Student: The target is a bacterial ThiS family protein, with this sequence: MAHVVFTQQLRRFIETPELDVDAANLRAALDAVFAAHPRLRGYVLDEQGHLRPNVVAFVDGVRSADRAALADPLRPDSRVHVMQALSGG

The starting minibinder is: SLNLSPSEVQIRLAELARKEARAVPTEEGMRRLARAFLEKYGPGKLTDAQSEMLTDEAADIAETVRSQ

Backbone model:
């Protein structure tokens, strides 16, 4: 199962920001997380289902480039880091 | 000389941690690398608390890469 980890910034809003999900790509992994933690969705995705500008995802340490598709493939042992970008001043 | 936003600093450090994870095999080493990076690109943009958080994130990402 892919392991999804949220940064400490996001953990302040979420009781269980670290969990394992069964998913083939990044979008499916995030959707599985949101099914378990519905309030997290609005912090991560906008109304169109795209990553918010202040959110960055890394799949196995590689930044996901397409904020809309989130089609990055996952392996059964992939690790996903979801980070809230710092305010730009 | 570089005018990176705080978020750009954060993202670049995360990418650096992944790239260097295997060449820097210890948590202590990765934290030193992260602090050196932040000293170069972070002054005037980040609080001490933010810098510590980014150092922790870098170490976490590097450990993920090493454990795969």
């Amino acid at each position: 199962m892919a392991h999804v980890v949220f940064t400490q910034q996001l953990r302040r809003f979420i009781e269980t920001p670290e969990l394992d999900v069964d998913a083939a790509n990044l979008r499916a992994a995030l959707d599985a997380v949101f099914a378990a933690h519905p309030r997290l969705r609005g912090y991560v995705l906008d109304e169109q289902g795209h990553l918010r500008p202040n959110v960055v995802a890394f799949v196995d340490g590689v930044r996901s480039a397409d904020r809309a598709a989130l089609a990055d493939p996952l392996r059964p042992d992939s690790r996903v880091h979801v980070m809230q970008a710092l305010s730009g001043g | 000389s570089l005018n990176l936003s705080p978020s750009e600093v954060q993202i670049r450090l995360a990418e650096l941690a992944r790239k260097e994870a295997r060449a820097v095999p210890t948590e202590e080493g990765m934290r030193r690398l992260a602090r050196a990076f932040l000293e170069k690109y972070g002054p005037g943009k980040l609080t001490d608390a933010q810098s510590e958080m980014l150092t922790d994130e870098a170490a976490d990402i590097a450990e993920t890469v090493r454990s795969q």

All structures here are computed rather than measured, and every verdict on binding comes from a predicted interface score.

What does D to L at binder position 60 do?

Tutor: D60, in helix 3, has no assignable partners, because the starting design has no reliable placement on the target. The variant is inferior by the score. It cannot be placed reliably either, so contacts offer no explanation. The starting design remains the template.

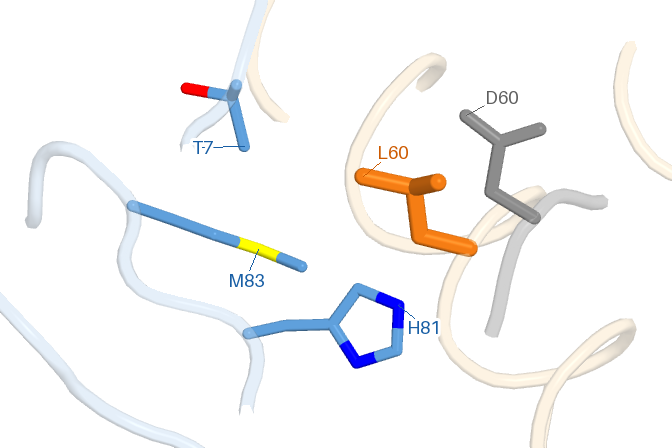
D to L at position 60, with the old side chain gray, the new one orange, and target T7, H81 and M83 blue. Dashes in these pictures mark polar contacts in a single prediction; only those that persist from model to model count as bonds in the text.

Student: What about R to F at position 18?

Tutor: R18, in helix 1, likewise has no defined contacts. This variant is far superior by the score and becomes the template. The binder now has a well-defined placement, with F18 against target F58, G61 and H81. An aromatic ring probably suits those rings and the small glycine better than a flexible, charged arginine does.

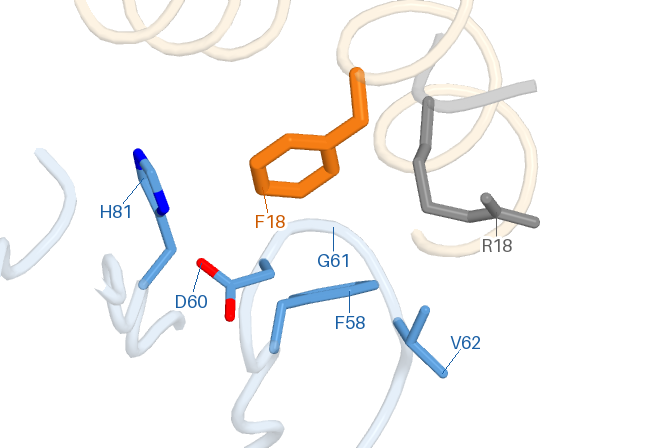
R to F at position 18, with target F58, G61 and H81.

Student: And D to E at position 60?

Tutor: Binder D60 only grazes target Q8. By the score the variant is about level, so the template stays. E60 forms a salt bridge with target R11, and binder E57 gains a hydrogen bond to target T7. Perhaps the cost of ordering these side chains and displacing their water cancels the benefit.

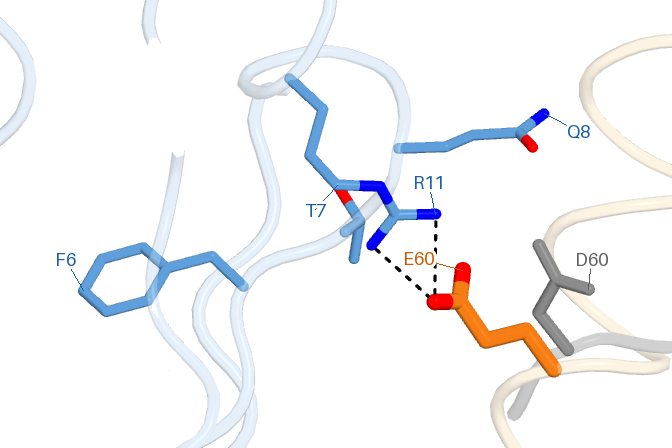
D to E at position 60, with target T7, Q8 and R11.

Student: How does A to W at position 14 fare?

Tutor: A14, in helix 1, rests on target M83. The score rates the variant inferior. W14 reaches target V56, F58, M83, Q84 and A85, and binder E15 and I61 gain packing. However, binder P6 loses target L86, while binder Q10 loses target M83 and a hydrogen bond to the target's Q84 backbone. In this template, fitting the ring may cost more than it returns.

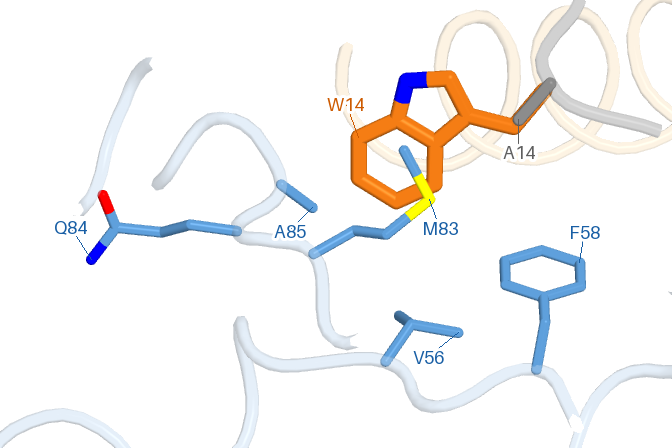
A to W at position 14, with target V56, F58 and M83.

Student: What happens with E to V at position 57?

Tutor: E57, in helix 3, hydrogen-bonds to target Q9 and lies against target M83. The variant is far inferior by the score. V57 touches target T7 but keeps neither original contact. The position seems to need both reach and a polar tip, and valine lacks both.

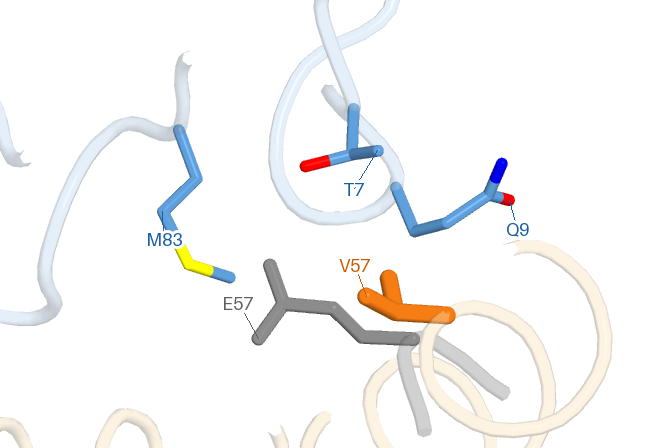
E to V at position 57, with target T7, Q9 and M83.

Student: And S to Q at position 7?

Tutor: S7, in helix 1, lightly brushes target A85 and L86. This one comes out inferior by the score. Q7 settles against target A85, but binder Q10 loses its packing with target L86, and binder E57 its hydrogen bond to target Q9. Here those losses may outweigh the added contact.

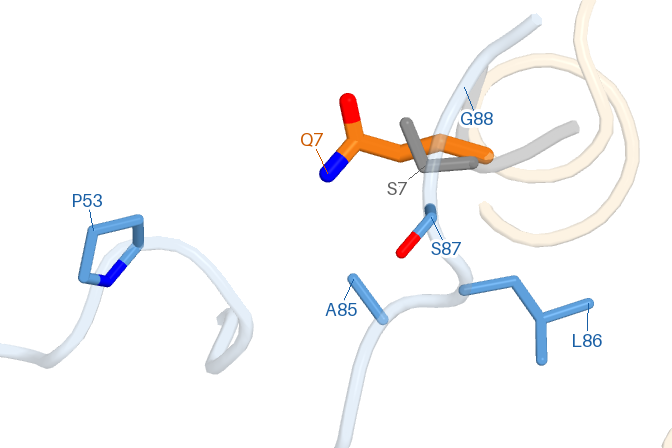
S to Q at position 7, with target P53, A85 and L86.

Student: What about P to E at position 6, I to Y at position 11 and F to E at position 18 together?

Tutor: All lie in helix 1. P6 touches target L86, I11 meets target V56 and R63, and F18 covers target F58, G61 and H81. By the score the combination is far inferior, and the binder has no dependable placement. Replacing nonpolar contacts with charges is a plausible cause, but no single substitution can be blamed.

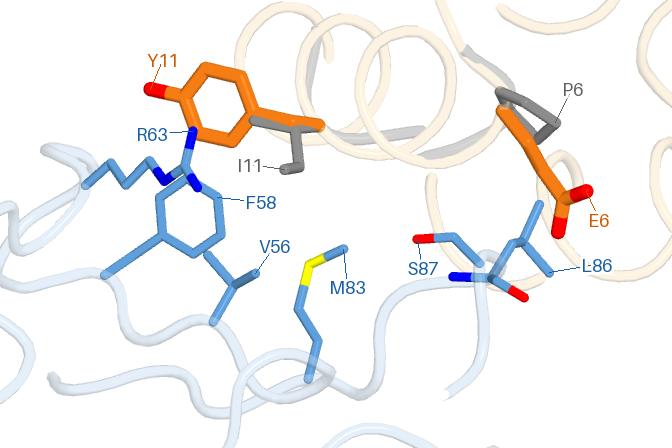
I to Y at position 11 and P to E at position 6, laid onto the template's pose, with target V56, R63 and L86.

Student: What does F to V at position 18 do?

Tutor: F18 sits against target F58, G61 and H81. The variant proves far inferior by the score, and its placement becomes uncertain. Being hydrophobic is apparently not enough, since valine probably cannot span the surface that the flat ring covers.

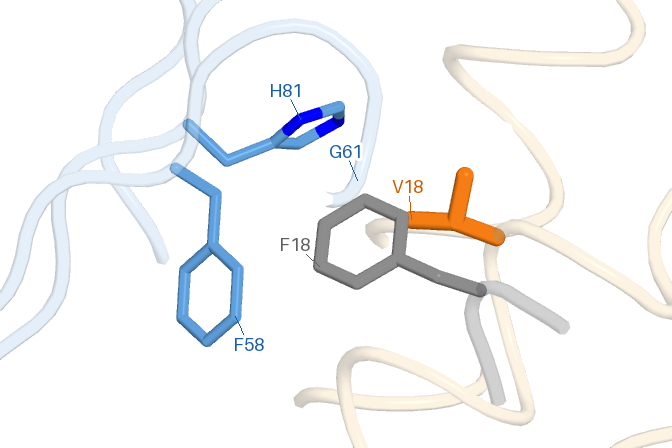
F to V at position 18, with target F58, G61 and H81.

Student: And E to M at position 57?

Tutor: E57 links target Q9 and M83. The variant is inferior by the score. M57 keeps the M83 packing without the Q9 hydrogen bond, and binder Q10 loses contact with target M83. Methionine's length may explain why it costs less than valine, while its lack of a polar tip may leave it behind glutamate.

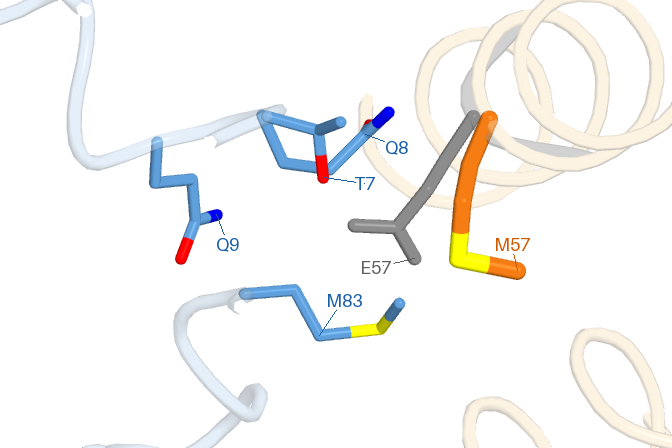
E to M at position 57, with target T7, Q9 and M83.

Student: How about A to F at position 14?

Tutor: A14 touches target M83. The score marks this variant as inferior. F14 still meets only M83, while binder E57 loses that residue and meets target Q8. Binder P6 gains target G88, and binder I11 gains target F58. The ring may crowd E57 away from M83 without finding new partners of its own.

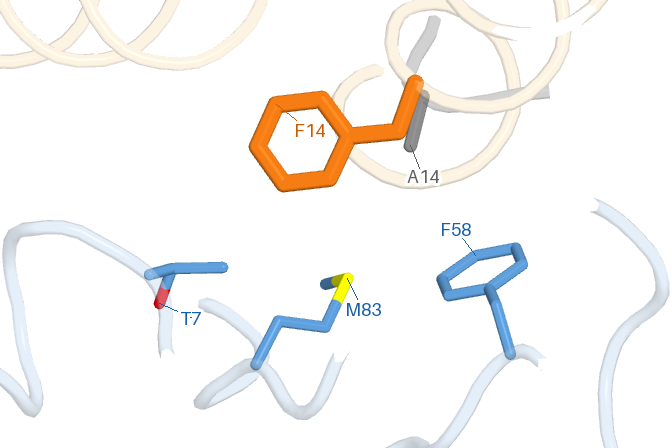
A to F at position 14, with target T7, F58 and M83.

Student: What comes of Q to R at position 10, I to V at position 11 and D to T at position 56?

Tutor: In helix 1, Q10 lies against target M83, A85 and L86 and hydrogen-bonds to the target backbone at Q84 and L86, while I11 meets target V56 and R63. D56, in helix 3, skims target Q8. The variant is far inferior by the score, with no trustworthy placement. Losing glutamine's backbone bonds could matter, but the substitutions cannot be separated.

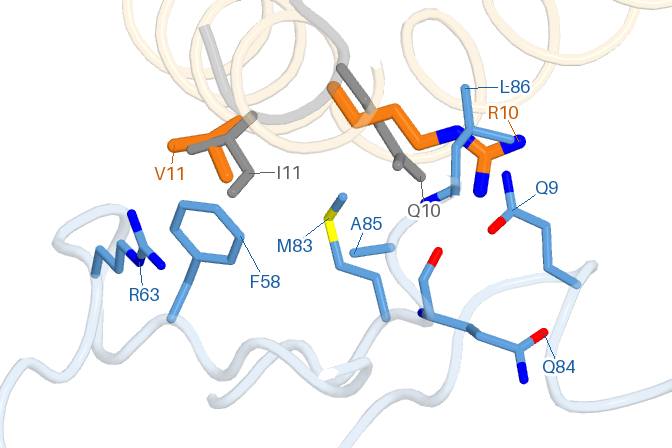
Q to R at position 10 and I to V at position 11, laid onto the template's pose, with target R63, M83, Q84 and L86.

Student: And S to H at position 7?

Tutor: S7 makes only glancing contact with target A85 and L86. The result is inferior by the score. H7 leans on target A85, and binder I11 gains target M83, so the contacts do not explain the decline.

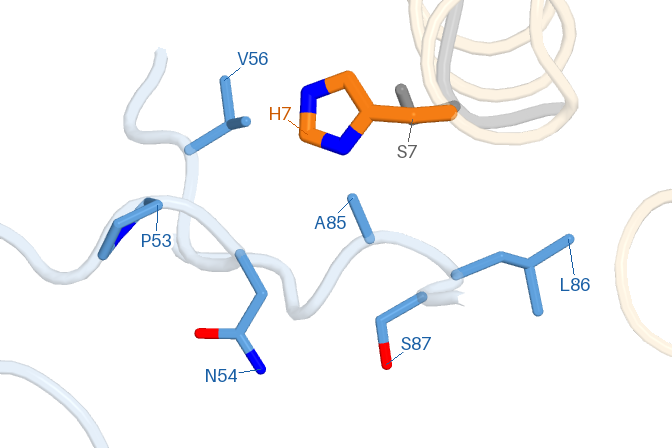
S to H at position 7, with target P53, N54 and A85.

Student: What about D to W at position 60?

Tutor: Binder D60 scarcely reaches target Q8. The variant is superior by the score, so W60 joins F18 in the template. The ring spreads over target V5, F6, T7 and H81, and binder I61 gains target M83. Burying this broad surface probably outweighs binder Q10 losing target M83 and binder E57 losing its bond to target Q9.

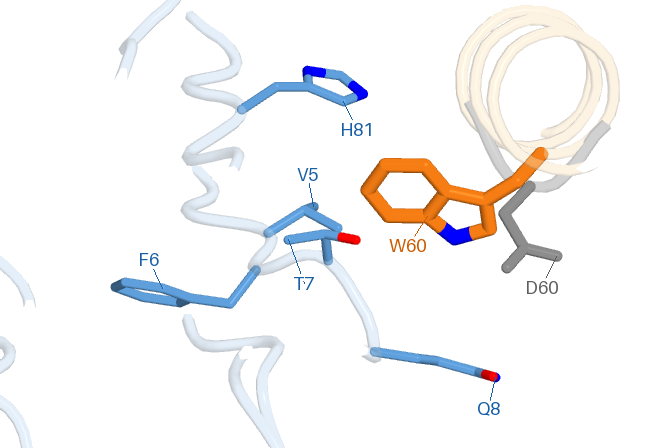
D to W at position 60, with target V5, F6, T7 and H81.

Student: How do L to P at position 2, S to Q at position 7 and A to W at position 14 fare together?

Tutor: L2, in a loop, has no consistent partner. S7 brushes target A85 and L86, and A14 now touches target F58 and M83. By the score this variant is superior, and all three substitutions enter the template. P2 also lacks a steady partner. Q7 hydrogen-bonds to the target's P53 backbone and rests on target A85, while W14 covers target V56, F58, M83, Q84 and A85. Binder E15 gains target F58, and binder W60 gains target M83, though binder P6 loses target L86 and binder Q10 its bond to target Q84.

Q7 and W14 are each inferior alone in the earlier template. They may complement each other, or W60 or P2 may change their setting, but no variant isolates the cause.

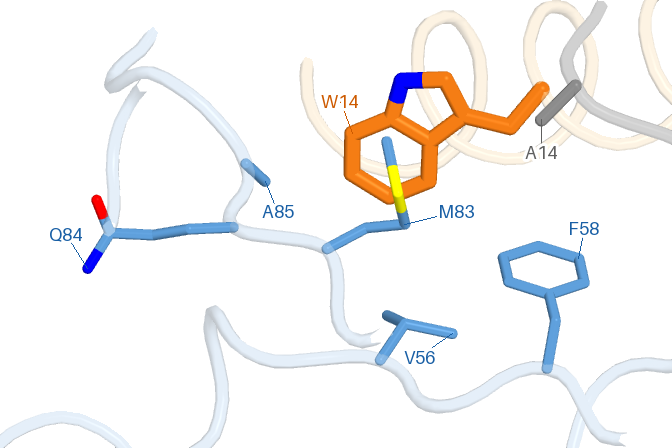
A to W at position 14, with target V56, F58, M83, Q84 and A85.

Student: What does E to R at position 15 do?

Tutor: E15, in helix 1, lies against target F58. The variant ranks as inferior by the score. R15 comes close to target R63, suggesting repulsion between positive charges. Binder I11 loses target V56 and R63, and binder E57 loses target M83. New hydrogen bonds from binder Q7 to target N54 and from binder Q10 to the target's Q84 backbone apparently do not compensate.

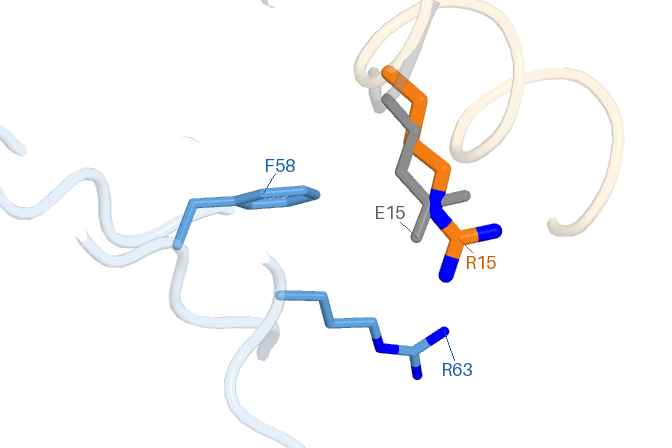
E to R at position 15, with target F58 and R63.

Student: And W to S at position 60?

Tutor: W60 now covers target V5, F6, T7, R11, H81 and M83. The variant is far inferior by the score. S60 holds no lasting contact, binder E57 loses target T7 and M83, and binder T64 loses its hydrogen bond to target H81. Binder F18 gains target M83 and E57 regains target Q9, but the large ring seems to supply packing, and support for its neighbours, that these cannot replace.

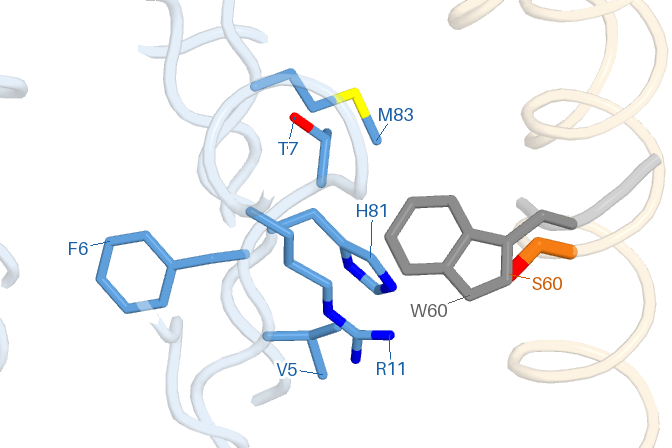
W to S at position 60, with target V5, F6, T7, R11, H81 and M83.

Student: Which design is best overall?

Tutor: It is the template carrying P2, Q7, W14, F18 and W60, which is far superior to the start by the score and has a confident predicted interface.

Its sequence is: SPNLSPQEVQIRLWELAFKEARAVPTEEGMRRLARAFLEKYGPGKLTDAQSEMLTDEAAWIAETVRSQ

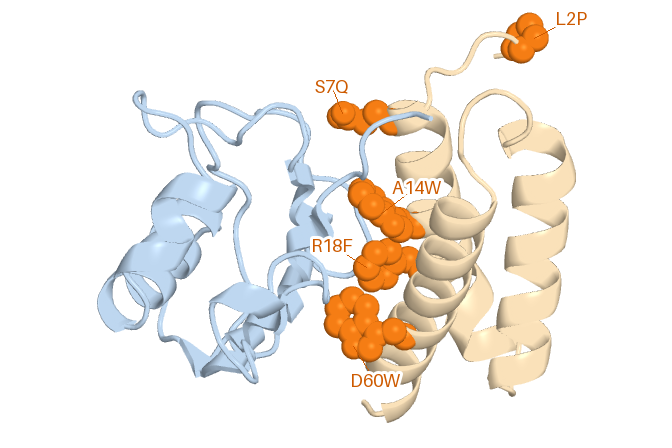
The whole final complex, with the target pale blue, the binder pale orange and the side chains that differ from the start as orange spheres.

Student: What does this target want from a binder?

Tutor: The predictions favor large aromatic side chains on two helices, covering the target's strands. The clearest cases are binder F18, on target F58, G61 and H81, and binder W60, on target V5 to T7, R11, H81 and M83. Binder I11 and W14 extend the cover to target V56, though W14 is favored only in the company of P2, Q7 and W60.

Around these, the predictions favor polar side chains that reach hydrogen-bond partners, especially binder E57, which bonds to target T7 or Q9 while lying against M83. In the final model, binder Q7 and Q10 also bond to the target backbone, binder T64 bonds to target H81, and binder Q50, M53 and L54 surround target L86, though their separate contributions there are untested.

The predictions disfavor valine or arginine at binder position 18, serine in place of W60, valine or methionine at 57, and a positive charge at 15 beside target R63. Enlarging position 7 or 14 alone is also disfavored where tried, so a new contact should be weighed against those it may displace.